Q: What are the target and the starting binder?

A: The target is a DUF4142 domain-containing protein from Bradyrhizobium: MNTVLASTQQSGSGPPKEVSMSRDVVRQLAHRRQLLTVGAAIAGLLPLSNSAFAAGRRSRFNKGKTRTDKTSETAATLRDLWIGHIFWVRAVSLATIEKQGAIAKTAERQAVSNAQSIAAAIEPFYGAAAKDAFFKLLAGHYGAVKAYLTATVAGDATRQGAATQSLTSNAEEIANFLSKANPYLQKDAVNGLLQAHGSHHIQQIQQLTDHQYDAEAQTWEEMKIHIYQIADATADALAKQFAEKFS

The starting design is a 73-residue minibinder: MYDKSEFSEEQKAKAREILDNADLSDDEAIDEAIDIIEERGLSSKFLYELAFLFIANPELSGIEVFREFVDFQ

The two are predicted to dock like this:
Amino acid sequence: MNTVLASTQQSGSGPPKEVSMSRDVVRQLAHRRQLLTVGAAIAGLLPLSNSAFAAGRRSRFNKGKTRTDKTSETAATLRDLWIGHIFWVRAVSLATIEKQGAIAKTAERQAVSNAQSIAAAIEPFYGAAAKDAFFKLLAGHYGAVKAYLTATVAGDATRQGAATQSLTSNAEEIANFLSKANPYLQKDAVNGLLQAHGSHHIQQIQQLTDHQYDAEAQTWEEMKIHIYQIADATADALAKQFAEKFS
Amino acid sequence: MYDKSEFSEEQKAKAREILDNADLSDDEAIDEAIDIIEERGLSSKFLYELAFLFIANPELSGIEVFREFVDFQ
């Protein structure tokens, strides 16, 4: 455990109170307010805020030789984080299908930590409110994948379909968030990448459940190549928008 | 800095006892479980983990998510 995130859910120094985490917000989530207000409690914990996009000023382009090196370093960092995402989700899926509860629990813990790290990667550019909003979207992505996984294990086609719709809707929300934050990330292109990513999770879960392990190994290689495209596109867009940070 | 992924085994056992106590309402059990977690402090790590679990498991009740969170630790 190398990093303390002790104030980031309250960070953003004057963000709207709904992006801050506190004991009261935790109590509201924990009680689910008798489940009539769960949506409001979740929205209050990690709201999507337009103020995050106001902080994304366009930067002057830098001419320095080290700009390309810093873009490559950012791409490598994002590649590592996004590989971690598909790795730990794969571990959750396999452990769940094989009824290895202890492994599934550890893998889920690592998927959560990884989501925090992915969200934290945008904080230097867009601030704490944007990090929290992105984290909420990443948690929704994982939740939809997990819903598909549990539905598939249960043989429940209706819940599989509902989970697929949730995953599709979430991918569009992430694309909206990213394209509003960064003008070099075109919404339709990002949405296409994220929809394909979600489809990879679905295909992988089906293959593992159906004992199609050689096919799943091929899907895994395709997932890695695809996640590099997402990481690289994000790094390039950050470098274009925030040229001074990449000099 | 503590390893933020760990509670003491005593704290986890106490929280499970409270969360499984049939004589407590869900609200009472949740409030008492929060108090145990607060003995360690509500670090940002714990808050993000708990928020993640609530968002990722919309079909679970509050008490069920808290059980997952305790087991998560």

Q: What is the site like?

A: It is mostly helical. One part, target residues 20 to 33, mixes arginines with nonpolar side chains. The other includes the target's R109, V112, F135, A139 and Y142. All structures and outcomes here are a model's predictions, plausible but never measured. Each variant is built on the best design so far, the incumbent, and replaces it only if superior.

Q: What happens with I to D at position 34 and V to Y at position 65?

A: The binder's I34, in helix 2, packs against target R23, while V65, in helix 4, grazes target R32. The pair is predicted to impair binding, and no reliable pose emerges. Lost nonpolar packing or added bulk could be responsible.

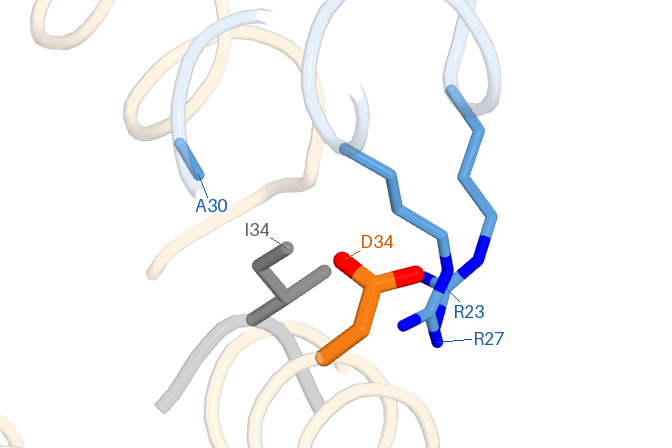
I to D at position 34, overlaid on the earlier pose near target R23, R27 and A30, with the old side chain gray, the new one orange and target residues blue. Dashes in these pictures mark polar contacts in a single prediction; the text counts only contacts that most of the models share.

Q: And E to L at position 38 with Y to I at position 48?

A: E38, in helix 2, forms a salt bridge with target R23. Y48, in helix 3, lies against target Q116, D132 and F135, hydrogen bonding to D132. This variant is inferior by the score, and its placement is uncertain. Isoleucine lacks tyrosine's reach and hydroxyl, though either mutation may contribute.

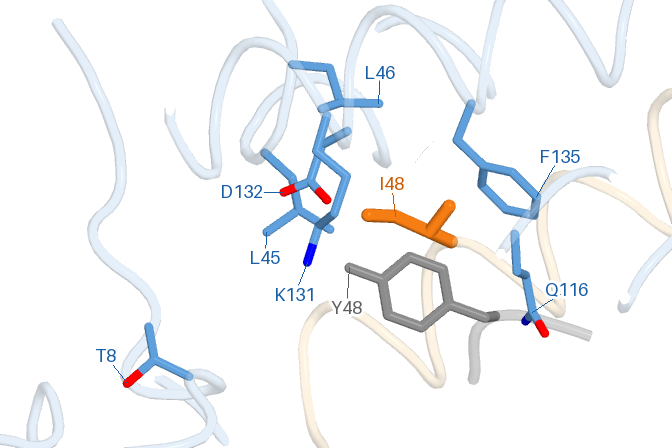
Y to I at position 48, with target Q116, K131, D132 and F135.

Q: What about F to L at position 54 and A to R at position 56?

A: Both are in helix 3. F54 rests on target L29, A30 and R32, and A56 on target Y142. Together the mutations are predicted to impair binding. No dependable pose results; leucine may underfill one space, or arginine overfill the other.

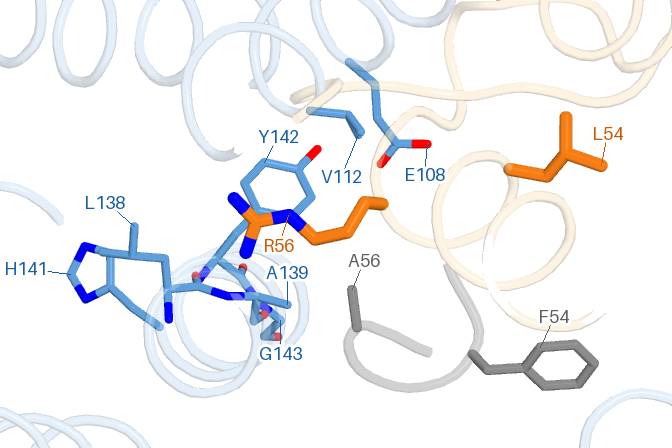
A to R at position 56 and F to L at position 54, overlaid on the earlier pose, with target V112, A139 and Y142.

Q: How do L to R at position 47 and F to E at position 72 fare?

A: L47, in helix 3, only brushes target V26. F72, in helix 4, packs on target R109 and V112. The variant is superior by the score and becomes the incumbent. The pose shifts: R47 lies along target M21, S22 and V26 and hydrogen bonds to M21's backbone, while E72 forms salt bridges with target K105 and R109. Binder D27 trades a hydrogen bond to target H31 for a salt bridge with target R33. Longer reach and complementary charge may both help.

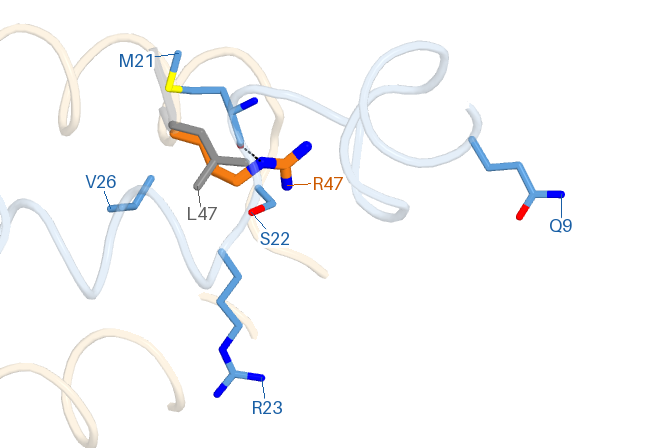
L to R at position 47, with target M21, S22, R23 and V26.

Q: What does Y to G at position 48 do?

A: Y48 now packs against target M21, Q116, D132 and F135, and hydrogen bonds to K131 and D132. Removing its side chain is predicted to impair binding. Glycine makes only glancing contact, suggesting that the ring and hydroxyl matter, as the isoleucine variant hinted.

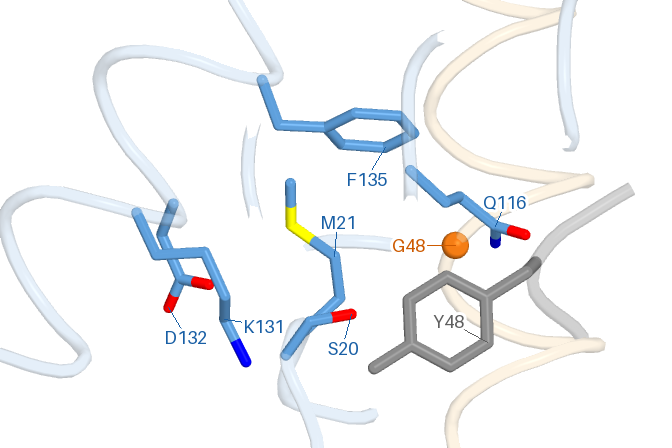
Y to G at position 48, with target M21, Q116, K131, D132 and F135.

Q: And N to A at position 57?

A: N57, in the loop after helix 3, hydrogen bonds to target K146 and has a backbone hydrogen bond with target R32. By the score, alanine is far inferior. The model cannot place the binder reliably, perhaps because the asparagine amide secures this loop to the target.

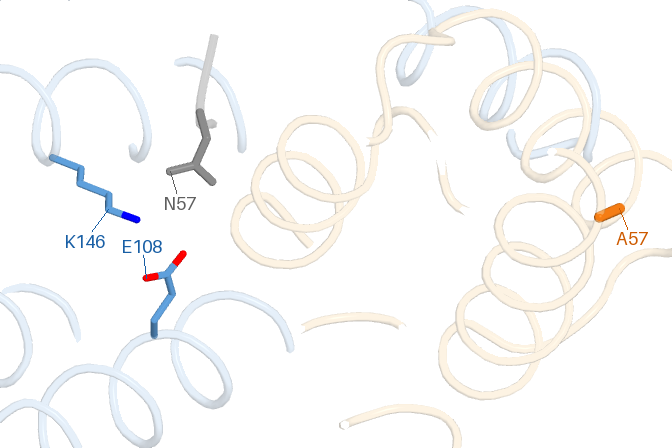
N to A at position 57, overlaid on the earlier pose, with target E108 and K146.

Q: What comes of Y to N at position 2?

A: Y2, in the binder's opening loop, just reaches target R109. Predicted binding is essentially unchanged, and the incumbent stays. N2 has no lasting target contact, so the tyrosine's light touch probably adds little.

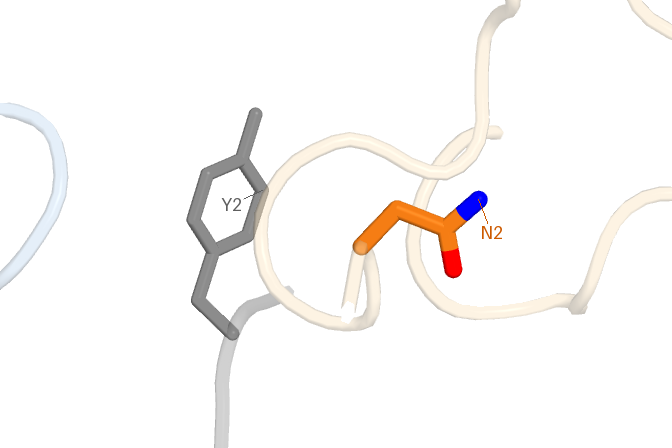
Y to N at position 2, with the old binder overlaid on the new pose and no target residue near enough to draw.

Q: How about I to L at position 34 with S to Q at position 44?

A: I34 leans on target R23 and R27; S44, in helix 3, makes no steady contact. These mutations are predicted to improve binding, and both are kept. L34 retains the same partners, while Q44 reaches target M21 and hydrogen bonds to its backbone. Binder D31 loses its salt bridge to target R27 but gains a backbone hydrogen bond with R23. Glutamine's length may help, though neither mutation is tested alone.

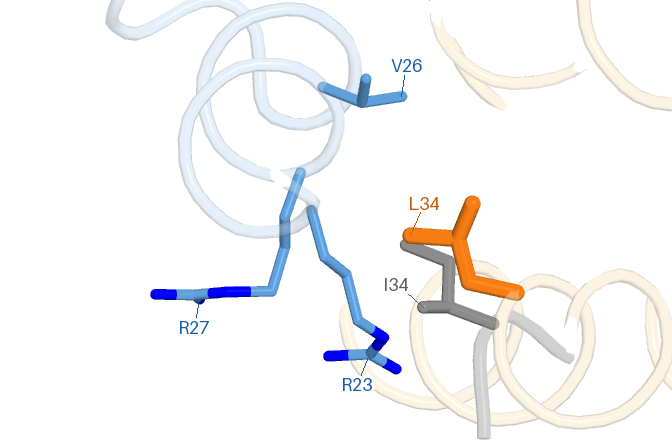
I to L at position 34, with target R23, V26 and R27.

Q: What follows from A to G at position 15?

A: A15, in helix 1, has no regular contact with the target. The mutation is predicted to impair binding greatly. G15 makes none either, and binder Q44 loses its hydrogen bond to target M21. The contacts hardly explain so large an effect; glycine may destabilize the helix.

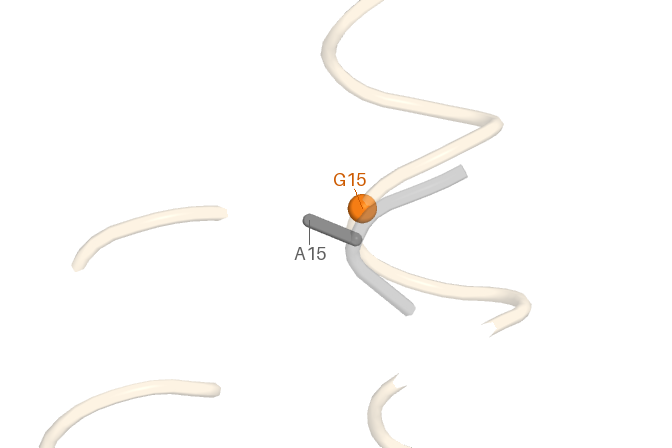
A to G at position 15, with no target residue near enough to draw.

Q: And E to W at position 38?

A: E38 still packs against target R23 and pairs with its charge. Tryptophan is superior by the score, giving a new incumbent. W38 spreads across target S22, R23 and V26. That broad packing apparently outweighs losing both the salt bridge and the hydrogen bonds from binder Q44 and R47 to target M21.

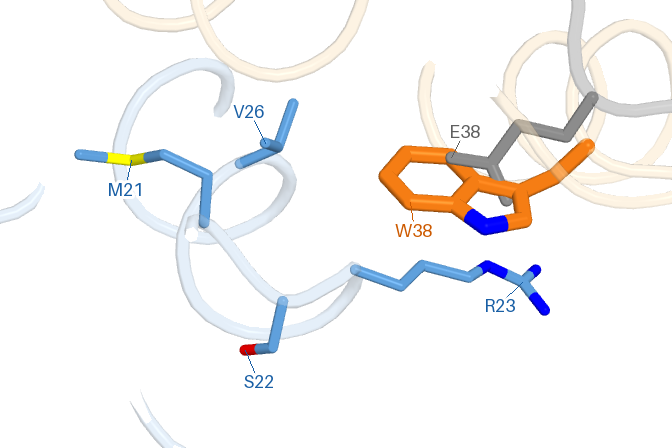
E to W at position 38, with target M21, S22, R23 and V26.

Q: What about I to Y at position 55 with N to W at position 57?

A: I55, in helix 3, fits against target L29, K136 and A139, and N57 keeps its bonds to target R32 and K146. The combination is far inferior by the score, with no trustworthy pose. Two larger rings may crowd the site, and the alanine variant already suggests that losing N57 is costly.

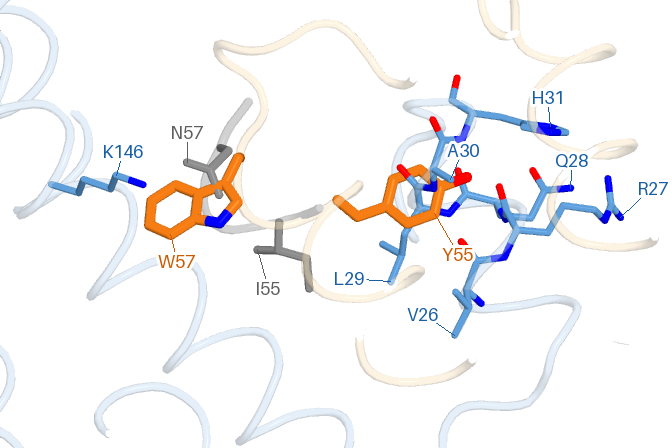
I to Y at position 55 and N to W at position 57, overlaid on the earlier pose, with target L29, A30, H31 and K146.

Q: How do I to R at position 30 and E to R at position 49 turn out?

A: I30, in helix 2, contacts target A30 and H31. E49, in helix 3, forms a salt bridge with target R109 and touches V112. The pair is predicted to impair binding severely, leaving the pose unresolved. Both mutations bring positive charge toward an arginine-rich surface, so repulsion is plausible.

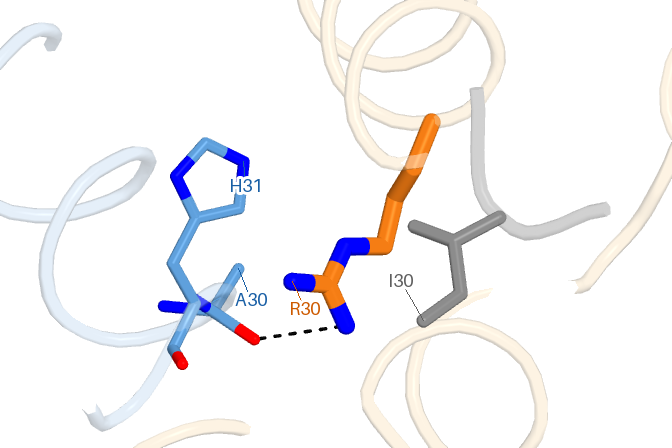
I to R at position 30, with target A30 and H31.

Q: What does Q to D at position 73 do?

A: Q73, the binder's C-terminal residue, skims target R109. Aspartate is inferior by the score. Despite its complementary charge, D73 forms no stable target contact. It may be too short, but the contacts offer little explanation.

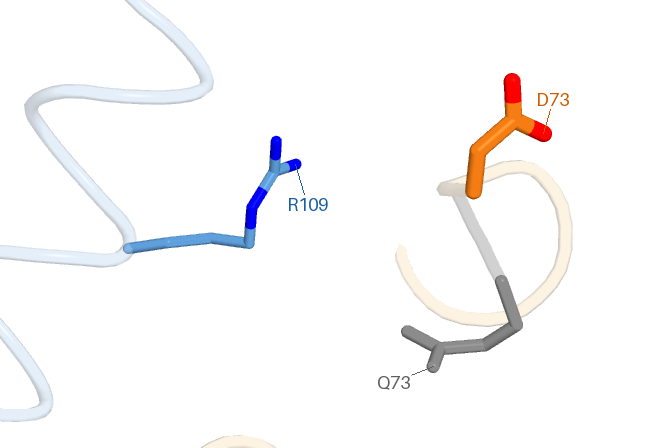
Q to D at position 73, with target R109.

Q: And K to R at position 45 with F to V at position 52?

A: In helix 3, K45 has a backbone hydrogen bond with target Q116, and F52 nestles among target V112, A115, F135, A139 and Y142. A large impairment of binding is predicted, and no convincing pose is found. Valine probably leaves that hydrophobic pocket underfilled, although the arginine's share is unknown.

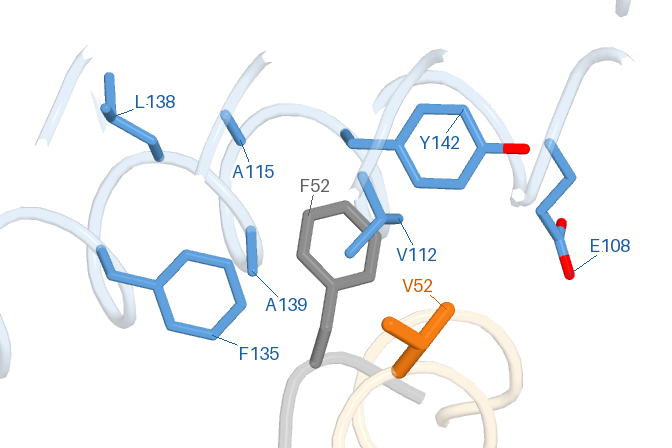
F to V at position 52, with target V112, A115, F135, A139 and Y142.

Q: What about F to Y at position 52?

A: The incumbent's F52 occupies that same pocket. Tyrosine is far inferior by the score, again without a reliable pose. Only a hydroxyl is added, so the pocket seems to lack either room or a partner for it.

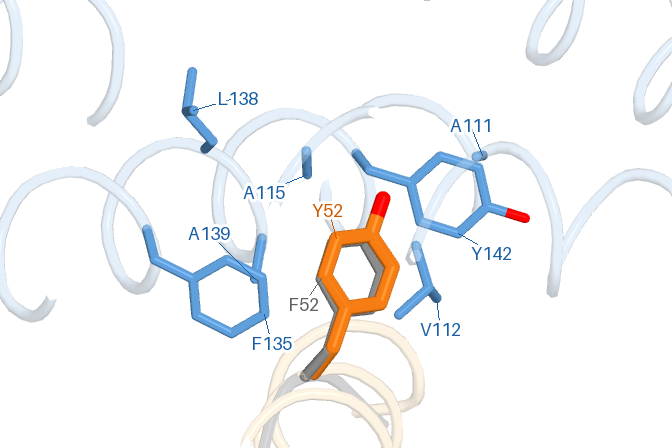
F to Y at position 52, with target V112, A115, F135, A139 and Y142.

Q: What happens with W to K at position 38 and Q to W at position 73?

A: W38 covers target S22, R23 and V26, while Q73 lightly touches target R109. These mutations are predicted to impair binding substantially. W73 packs on R109, and binder R47 regains its hydrogen bond to target M21, but K38 contacts only R23, bringing like charges together. Repulsion and lost packing are likely contributors.

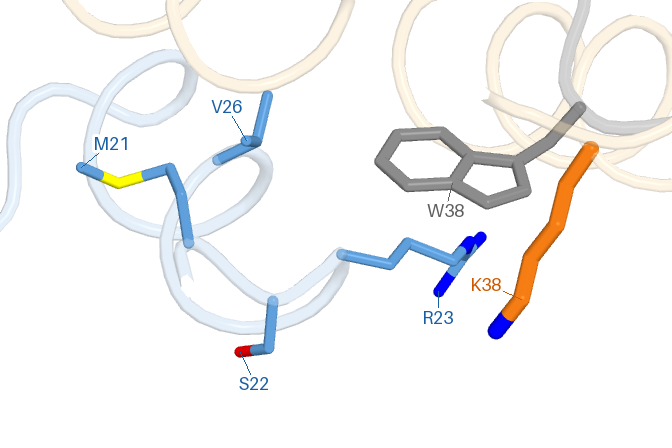
W to K at position 38, with target M21, S22, R23 and V26.

Q: How do K to E at position 45 and G to K at position 62 fare?

A: K45 has its backbone hydrogen bond with target Q116, and G62, in helix 4, barely meets target A30 and R32. The score rates this variant far inferior, and its pose is undetermined. K62 might crowd or repel R32, but the charge reversal at 45 could also matter.

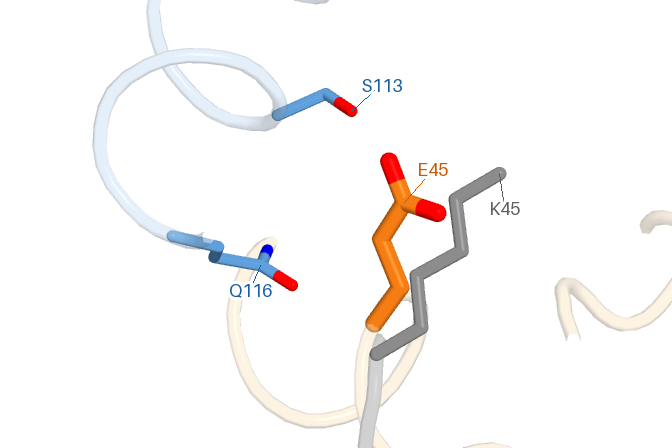
K to E at position 45, overlaid on the earlier pose, with target S113 and Q116.

Q: And A to Y at position 51?

A: A51, in helix 3, sits against target M21. Tyrosine is predicted to impair binding greatly. Y51 touches more of the target, adding V25, L29, K136 and A139, and new hydrogen bonds appear elsewhere. However, binder Y48 loses its contacts with target S20 and K131, and F54 its packing on target V26. The ring may wedge its neighbours out of place.

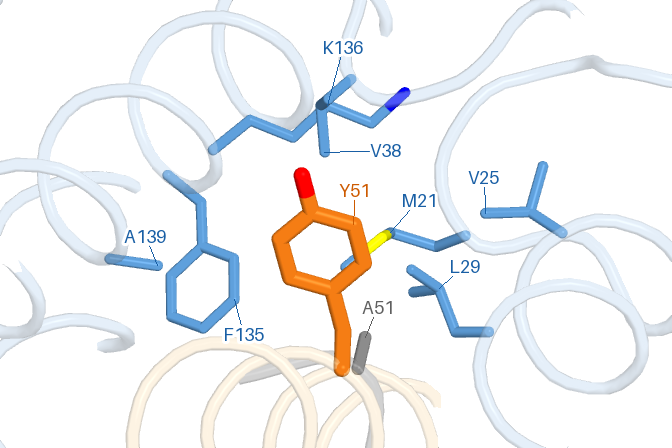
A to Y at position 51, with target M21, V25, L29, K136 and A139.

Q: Which design is best overall?

A: The incumbent carrying L34, W38, Q44, R47 and E72 is far superior to the start by the score, and its interface is modelled with confidence: MYDKSEFSEEQKAKAREILDNADLSDDEAIDEALDIIWERGLSQKFRYELAFLFIANPELSGIEVFREFVDEQ

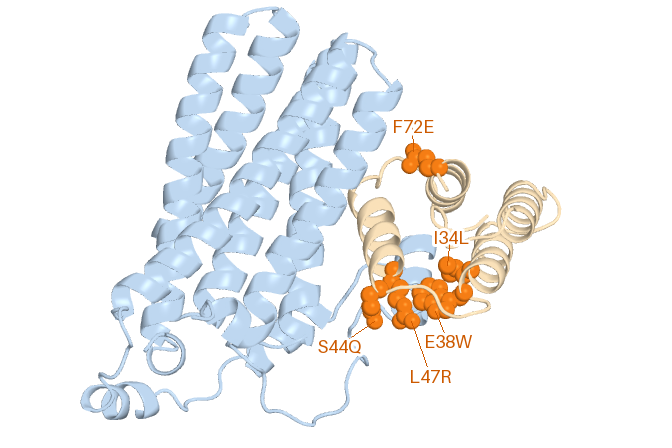
The final complex, with the target pale blue, the binder pale orange and side chains that differ from the start as orange spheres.

Q: What does this target want from a binder?

A: The predictions favor an interface centred on binder helix 3: phenylalanine at 52 in the hydrophobic pocket, tyrosine at 48 bonding to target K131 and D132, and a small residue at 51. Asparagine at 57 links the following loop to target K146. On helix 2, they favor tryptophan at 38 over target S22, R23 and V26.

With less certainty, since these change only in pairs, they favor nonpolar packing at binder positions 30, 34, 54 and 55, long polar side chains at 44 and 47 near target M21, and glutamates at 49 and 72 facing target R109.

They argue against positive charge facing the target's arginines, a hydroxyl at 52, bulk at 51, and glycine at 15 or 48. Extra contacts appear to help only when the central packing stays in place.